The site on this Rheinheimera transporter substrate-binding domain-containing protein mixes an exposed strand edge, nonpolar patches and charges of both signs. A binder has to cover the greasy surface without stranding polar groups that would otherwise face water. Every structure and outcome here is a computational prediction, and none comes from an assay.

Target: MKGFCVAWLGWLCVIGWEPGLHAAEPPLASLPRAQIYLITEEMPAPDCTESAATQRLRRQLAQFPALRYDIQYVSWPKALAEVARRSDALVYKIARTPSREQRYLWLFPNETSNLHLYTLADQPLRHKSLKQLQQQPGLTIACPAQSAHCEMLRLRGFTKEQIMEVRLTAQTSVERLLLAKRVQFIAVAAEDFRRRMAILQVPPQDYVTGPQVASLTDYLAGGPTLHPALRQLLTRDTVPQP

Starting 74-residue minibinder: RFVRLPDGSRMDDENVAIFIQFAWHYNFGPALDPDSDFDADNPDQVRRLRDVMLEKSGFTPEQWDAMLAAYKRA

Modelled complex:
């Protein structure tokens, strides 16, 4: 009964009919080298110590011995643009939010973290609740441009006038704006805030943790054009069903 | 355009500029105002930062000179 049991051979009537019984795995040589984008804030500390997120990524990826990859530190807008455009691009530490749900392939989770407002120890508003801050005249909260942090502030009811979206540069960051007293609060995840303040040598007594804004789970994610071999490798038997 | 870090990862010129300011403040004091920022036109600051990065942060001279060149392009 060899070779006659497959309907897709009907137009040829048969020739050969190597049962397409697979063939299974794609050849290793067809697997492209992944370009994994991390945001600027995850770059190594000046002593070359990797961030906790970068260390977790390397441990997670060690489960895939066939995967070859490079880590690149880029601005957040560039990371999002490259993942949307390139079939070999992945982004790590992207929060899964309602606005993003349909735009990315969510490969595996990294961590759930708490987004808080942070301020200086001498800020008169330092003990106000989210509700009180929403009602505070002239309040400005900085968040990184195109971040889930800015989205969560909007969902919590802060106005466009209260939210300052900040593009990170060598001269400007949400942390530097806070330290210069150009904004009253910044919205940052707790682990990231502590790491950045330690790098900037700001002692813990000089700042205050304010209210929690959200809990966010971040992922390794690809764009809609992710190469099929990378998608298959990184999702294994969890490839979505038609 | 990328420069390679000691761990084999890469940075573009914009991130190199951010990294150099972080490294400056990490070694030489907090970012209190713009006058405290690293000034690539100040030969003493350039020398002091290079010495620390070569001694304590695992950069080779070639890697650090590439970082400084990228900073000056930004």

The binder pairs its second strand with target I71 and Y73 and lays its first helix across target M43, P46 and I199. All mutations are in the binder, and each mutant is built on and compared with the running best.

## Mutant 1

F2->H, R10->W and F19->W replace residues that respectively pack on target Q72, form a salt bridge with target D70, and cover target M43 and P46. Predicted affinity is about unchanged, so the starting design stays. H2 makes little contact, and W10 loses the salt bridge but keeps the strand pairing. W19 retains the packing and adds a hydrogen bond to the target P44 backbone, perhaps offsetting the losses.

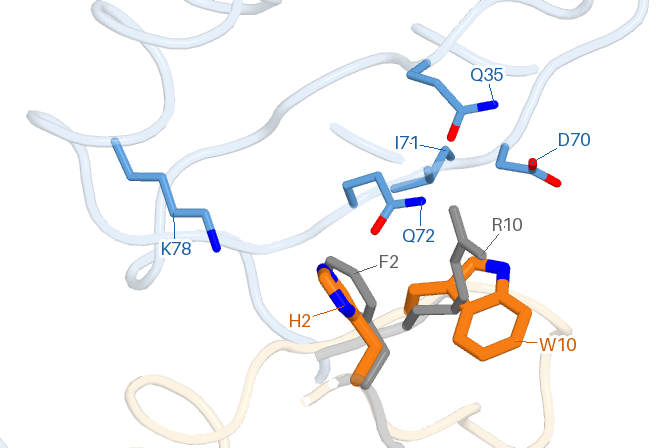
R10->W and F2->H near target D70, I71 and Q72, with old side chains gray, new ones orange and target residues blue. Only one of the repeated predictions is pictured each time, with dashes for its possible hydrogen bonds; only those that persist from model to model count as bonds in the text.

## Mutant 2

The mutations are N15->M, M53->L and S57->A. N15 hydrogen-bonds to target T40 and the Y73 backbone, M53 grazes target P46, and S57 bonds to that proline's backbone. Predicted affinity decreases sharply, and no reliable binding mode emerges. Removing two hydrogen-bonding side chains may contribute, but their effects cannot be separated.

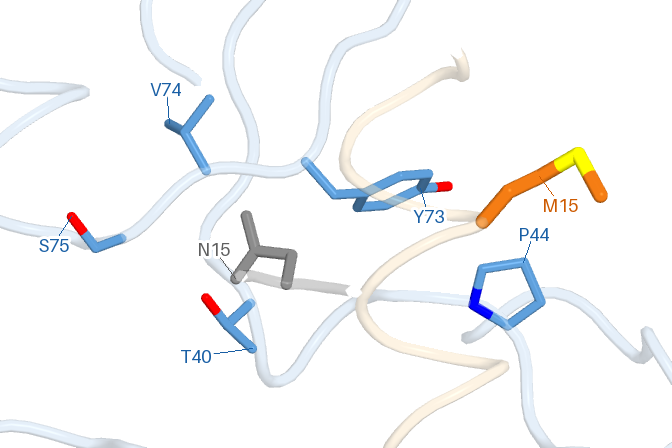
N15->M laid onto the earlier pose, near target T40, Y73 and V74.

## Mutant 3

N15->L comes with Y26->L and P61->A. Besides the polar contacts of N15, this changes a ring resting on target P46 and I199 and a proline with no steady contact. The result is a large decrease in predicted affinity, again without a trustworthy pose. Leucine, like methionine, offers no side-chain hydrogen bond, suggesting that position 15 needs a polar group.

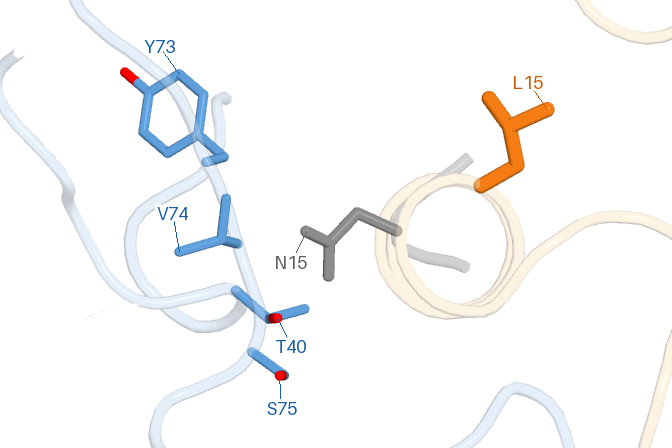
N15->L laid onto the earlier pose, near target T40, Y73 and V74.

## Mutant 4

F19->N and Y26->P replace the two rings that meet target P46. Predicted affinity decreases steeply, and the binder cannot be placed with confidence. Asparagine is probably a poor cover for the nonpolar patch, and proline may distort the helix.

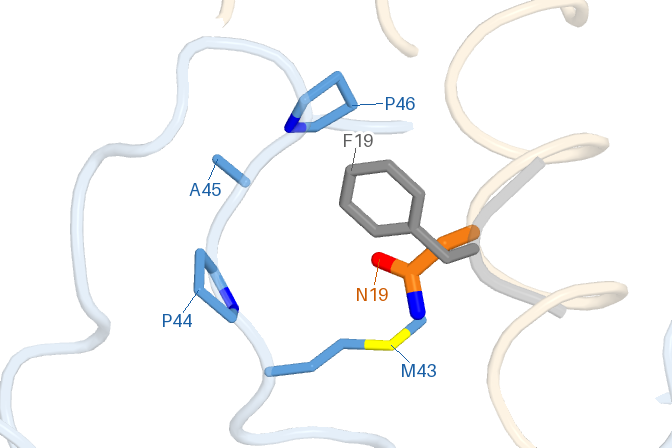
F19->N laid onto the earlier pose, beside target M43 and P46.

## Mutant 5

F59->V shrinks a loop residue lying against target C48. Predicted affinity holds roughly level, and the mutation is not kept. V59 makes no steady contact, so the ring's packing appears dispensable here.

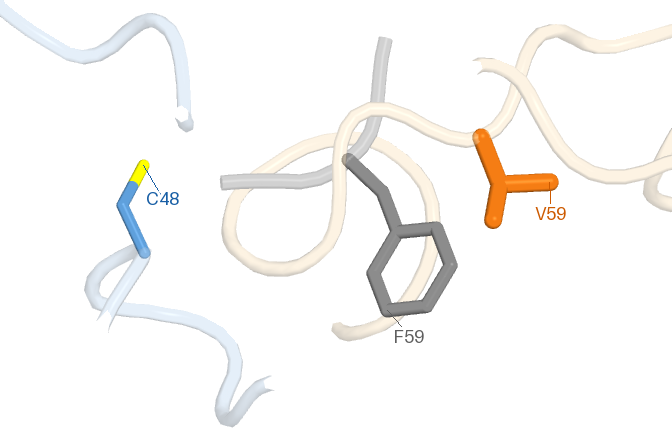
F59->V beside target C48.

## Mutant 6

D7->N alters a loop acid close to target E50, while F22->E replaces a ring packed on target M43, I199 and L200. Predicted affinity increases, making this the running best. N7 hydrogen-bonds to E50, and E22 forms a salt bridge with target R196 while still touching I199. Relief of charge repulsion, the new ion pair, or both could be responsible.

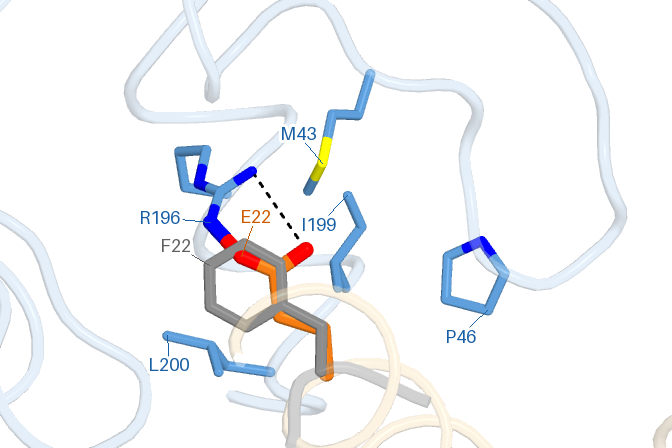
F22->E among target M43, R196, I199 and L200.

## Mutant 7

P34->D changes a loop residue that only brushes target R176. Predicted affinity increases, and D34 is carried forward. It has no steady partner, although binder F2 gains packing on target V74 and binder A31 leaves R176. These contacts do not clearly explain the gain.

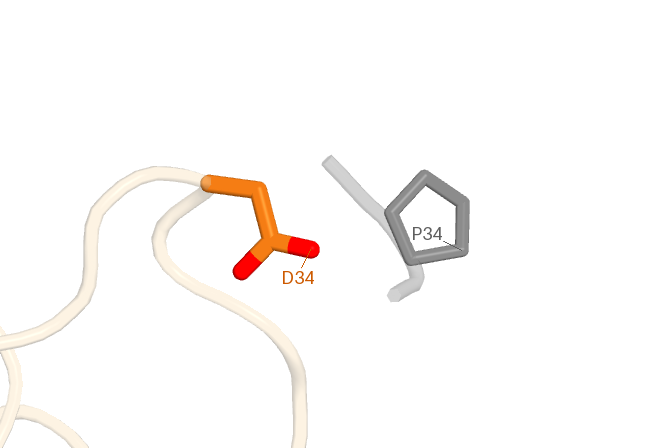
P34->D with the old binder laid onto the new pose and no target residue close enough to draw.

## Mutant 8

P30->R, A31->G and D33->S rework the same loop, where P30 skims target Q201 and the other two have no steady contact. With an increase in predicted affinity, all three join the running best. S33 packs on target L179, while R30 and G31 make only glancing contacts around Q201. Losing a charge beside a leucine and adding flexibility may help the loop settle.

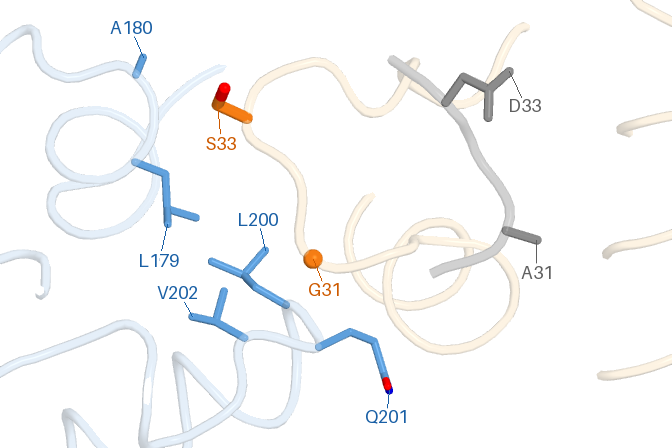
A31->G and D33->S near target L179, L200, Q201 and V202, with the old binder laid onto the new pose.

## Mutant 9

E14->D, Q21->I and E22->K alter the first helix. The two glutamates pair with target R167 and R196, respectively, and Q21 rests on target A170. Predicted affinity decreases markedly. Both salt bridges vanish, and I21 makes only faint contact. Aspartate may be too short to reach R167, while lysine probably meets repulsion from R196.

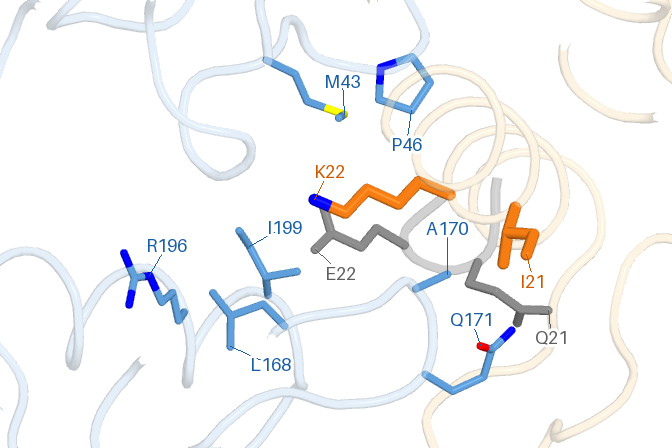
E22->K and Q21->I near target A170, Q171, R196 and I199.

## Mutant 10

The mutations are N15->K, Y26->A and S57->A. In the running best, N15 touches target M43 and bonds to the Y73 backbone, Y26 covers target P46 and I199, and S57 contacts target P46 and D47. Predicted affinity increases, and all three are kept.

K15 packs along target M43, Y73 and V74 and reaches target E41 with a salt bridge and a bond to its backbone. A26 still touches P46 and gains a backbone hydrogen bond with I199, while A57 rests on D47. Lysine plausibly suits this spot by combining a nonpolar stem with the polar tip that methionine and leucine lack, though its share of the gain is not isolated.

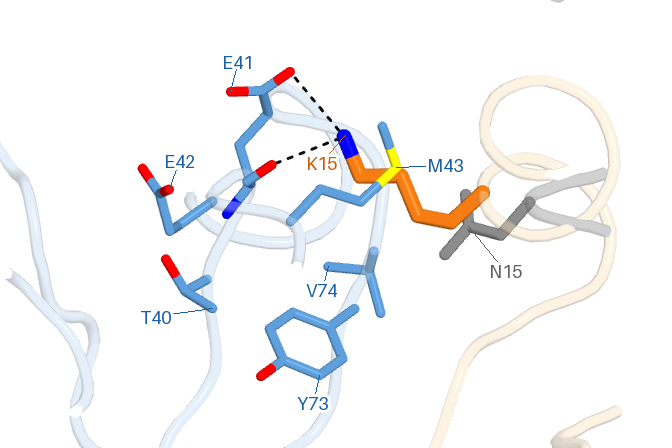
N15->K among target E41, M43, Y73 and V74.

## Mutant 11

H25->Q, M53->V and Y71->N change a residue packed on target L200 and two that lightly touch target P46 and Q171, respectively. A large decrease in predicted affinity follows. Q25 still meets L200 but loses its backbone bond to target Q201, and V53 and N71 have no steady contact. That lost bond may matter, as might disturbed packing within the binder.

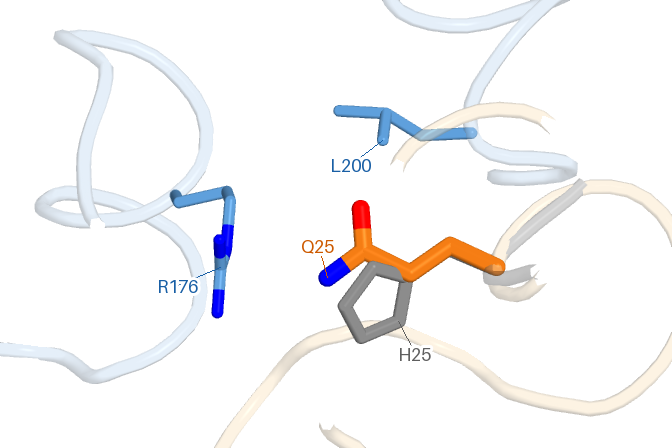
H25->Q near target R176 and L200, with the old binder laid onto the new pose.

## Mutant 12

H25->W and F59->S replace the side chains against target L200 and C48, respectively. Predicted affinity decreases substantially. W25 adds packing on target R176, but S59 loses C48, the pose shifts, and several strand contacts disappear. Since valine at 59 also lost C48 at little cost, tryptophan's bulk or serine's polarity is a likelier cause.

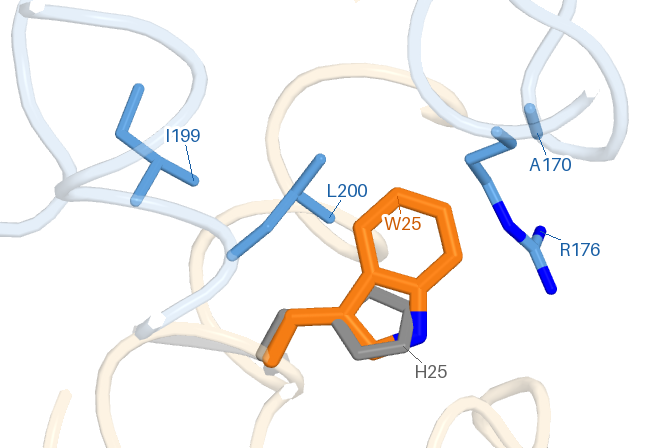
H25->W near target R176, I199 and L200.

## Mutant 13

E14->Q removes the charge from a residue that hydrogen-bonds to target S75 and pairs with target R167. This alone decreases predicted affinity sharply. Q14 holds neither partner despite its similar length. Together with the aspartate mutant, this suggests that the position needs both charge and reach.

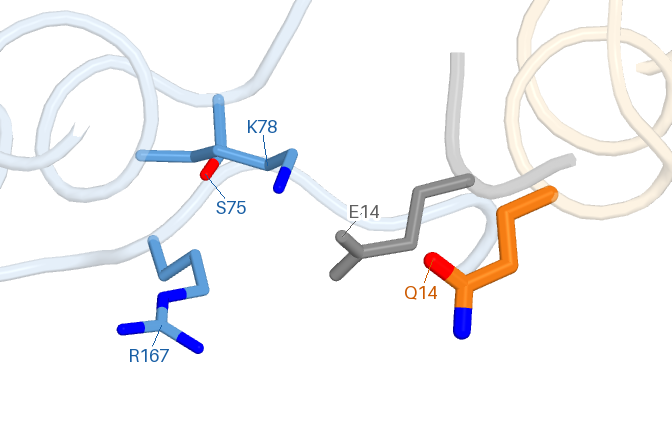
E14->Q near target S75, K78 and R167.

## Mutant 14

R1->D changes a terminal residue without steady contacts, and D12->F replaces the acid paired with target K78. Predicted affinity decreases heavily. D1 finds no partner, while F12 keeps the strand pairing and packs on target Q72, V74 and K78. The added packing probably cannot replace the salt bridge, though the charge reversal at position 1 may also count.

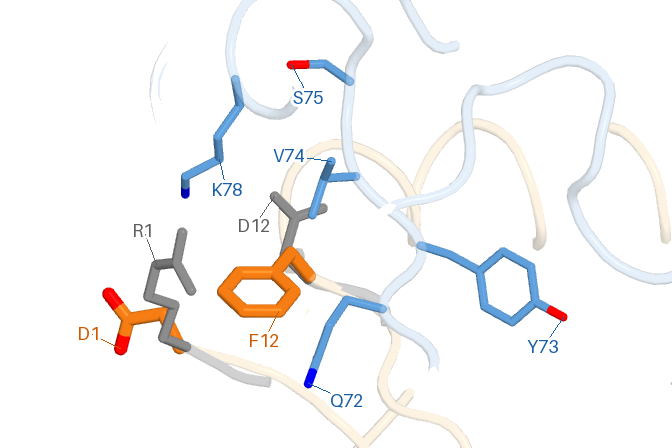
D12->F and R1->D, with target Q72, V74 and K78.

## Mutant 15

L5->A and A57->G trim residues that lean on target Y73 and D47, respectively. The decrease in predicted affinity is large. A5 loses its contact, G57 only grazes target C5 and C48, and the binder shifts. Lost packing or a glycine-loosened helix could explain it.

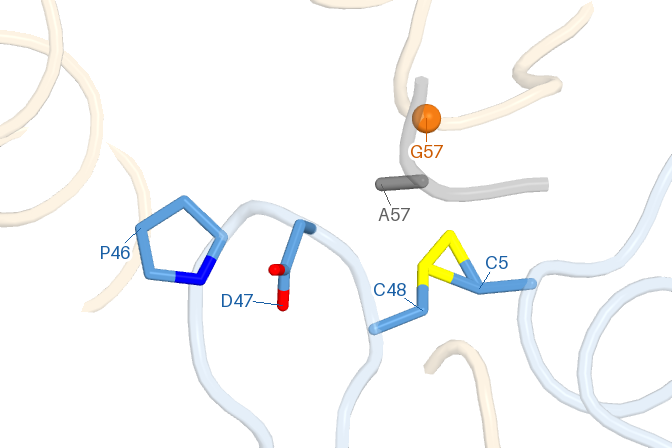
A57->G near target C5, D47 and C48.

## Mutant 16

F19->Y modifies the ring on target M43, P44, P46 and C48, and A23->I enlarges a residue just reaching P46. Predicted affinity scarcely moves, so the running best stands. Y19 hydrogen-bonds to the target A45 and C48 backbones, and I23 packs on P46. Lost bonds from binder N7 and A26 may cancel these gains.

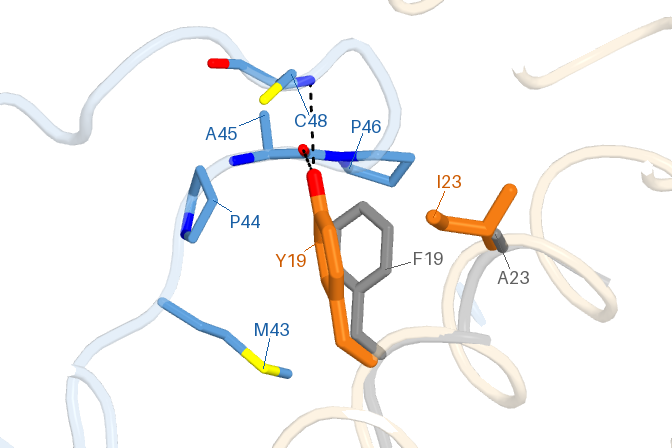
F19->Y and A23->I beside target M43, A45, P46 and C48.

## What the target wants

The best design is mutant 10, carrying D7->N, N15->K, F22->E, Y26->A, P30->R, A31->G, D33->S, P34->D and S57->A. Its predicted affinity is far above that of the start, and its interface is modelled with confidence.

Final sequence: RFVRLPNGSRMDDEKVAIFIQEAWHANFGRGLSDDSDFDADNPDQVRRLRDVMLEKAGFTPEQWDAMLAAYKRA

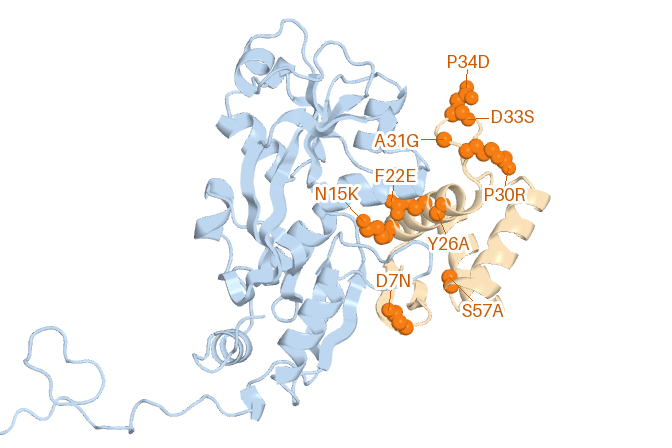
The final complex, with the target pale blue, the binder pale orange and side chains that differ from the start as orange spheres.

The predictions favor a binder strand paired with target I71 and Y73, with well-matched charges around it. Glutamate at binder position 14, facing target R167, has the clearest support. Evidence from combined mutations also favors D12 against target K78, K15 against target E41, and neutral N7 beside target E50. Position 22 does well with glutamate, although its salt bridge to target R196 comes and goes and is absent from the final model.

For packing, the predictions favor an aromatic residue at binder position 19 over target M43 and P46, and L5 on target Y73. They also favor H25 on target L200, with a small A26 whose backbone meets target I199 and Q201. Avoid neutralizing E14. More tentatively, avoid shortening it, or placing a purely nonpolar residue at 12 or 15, a positive charge at 22, extra bulk at 25, proline at 26 or glycine at 57.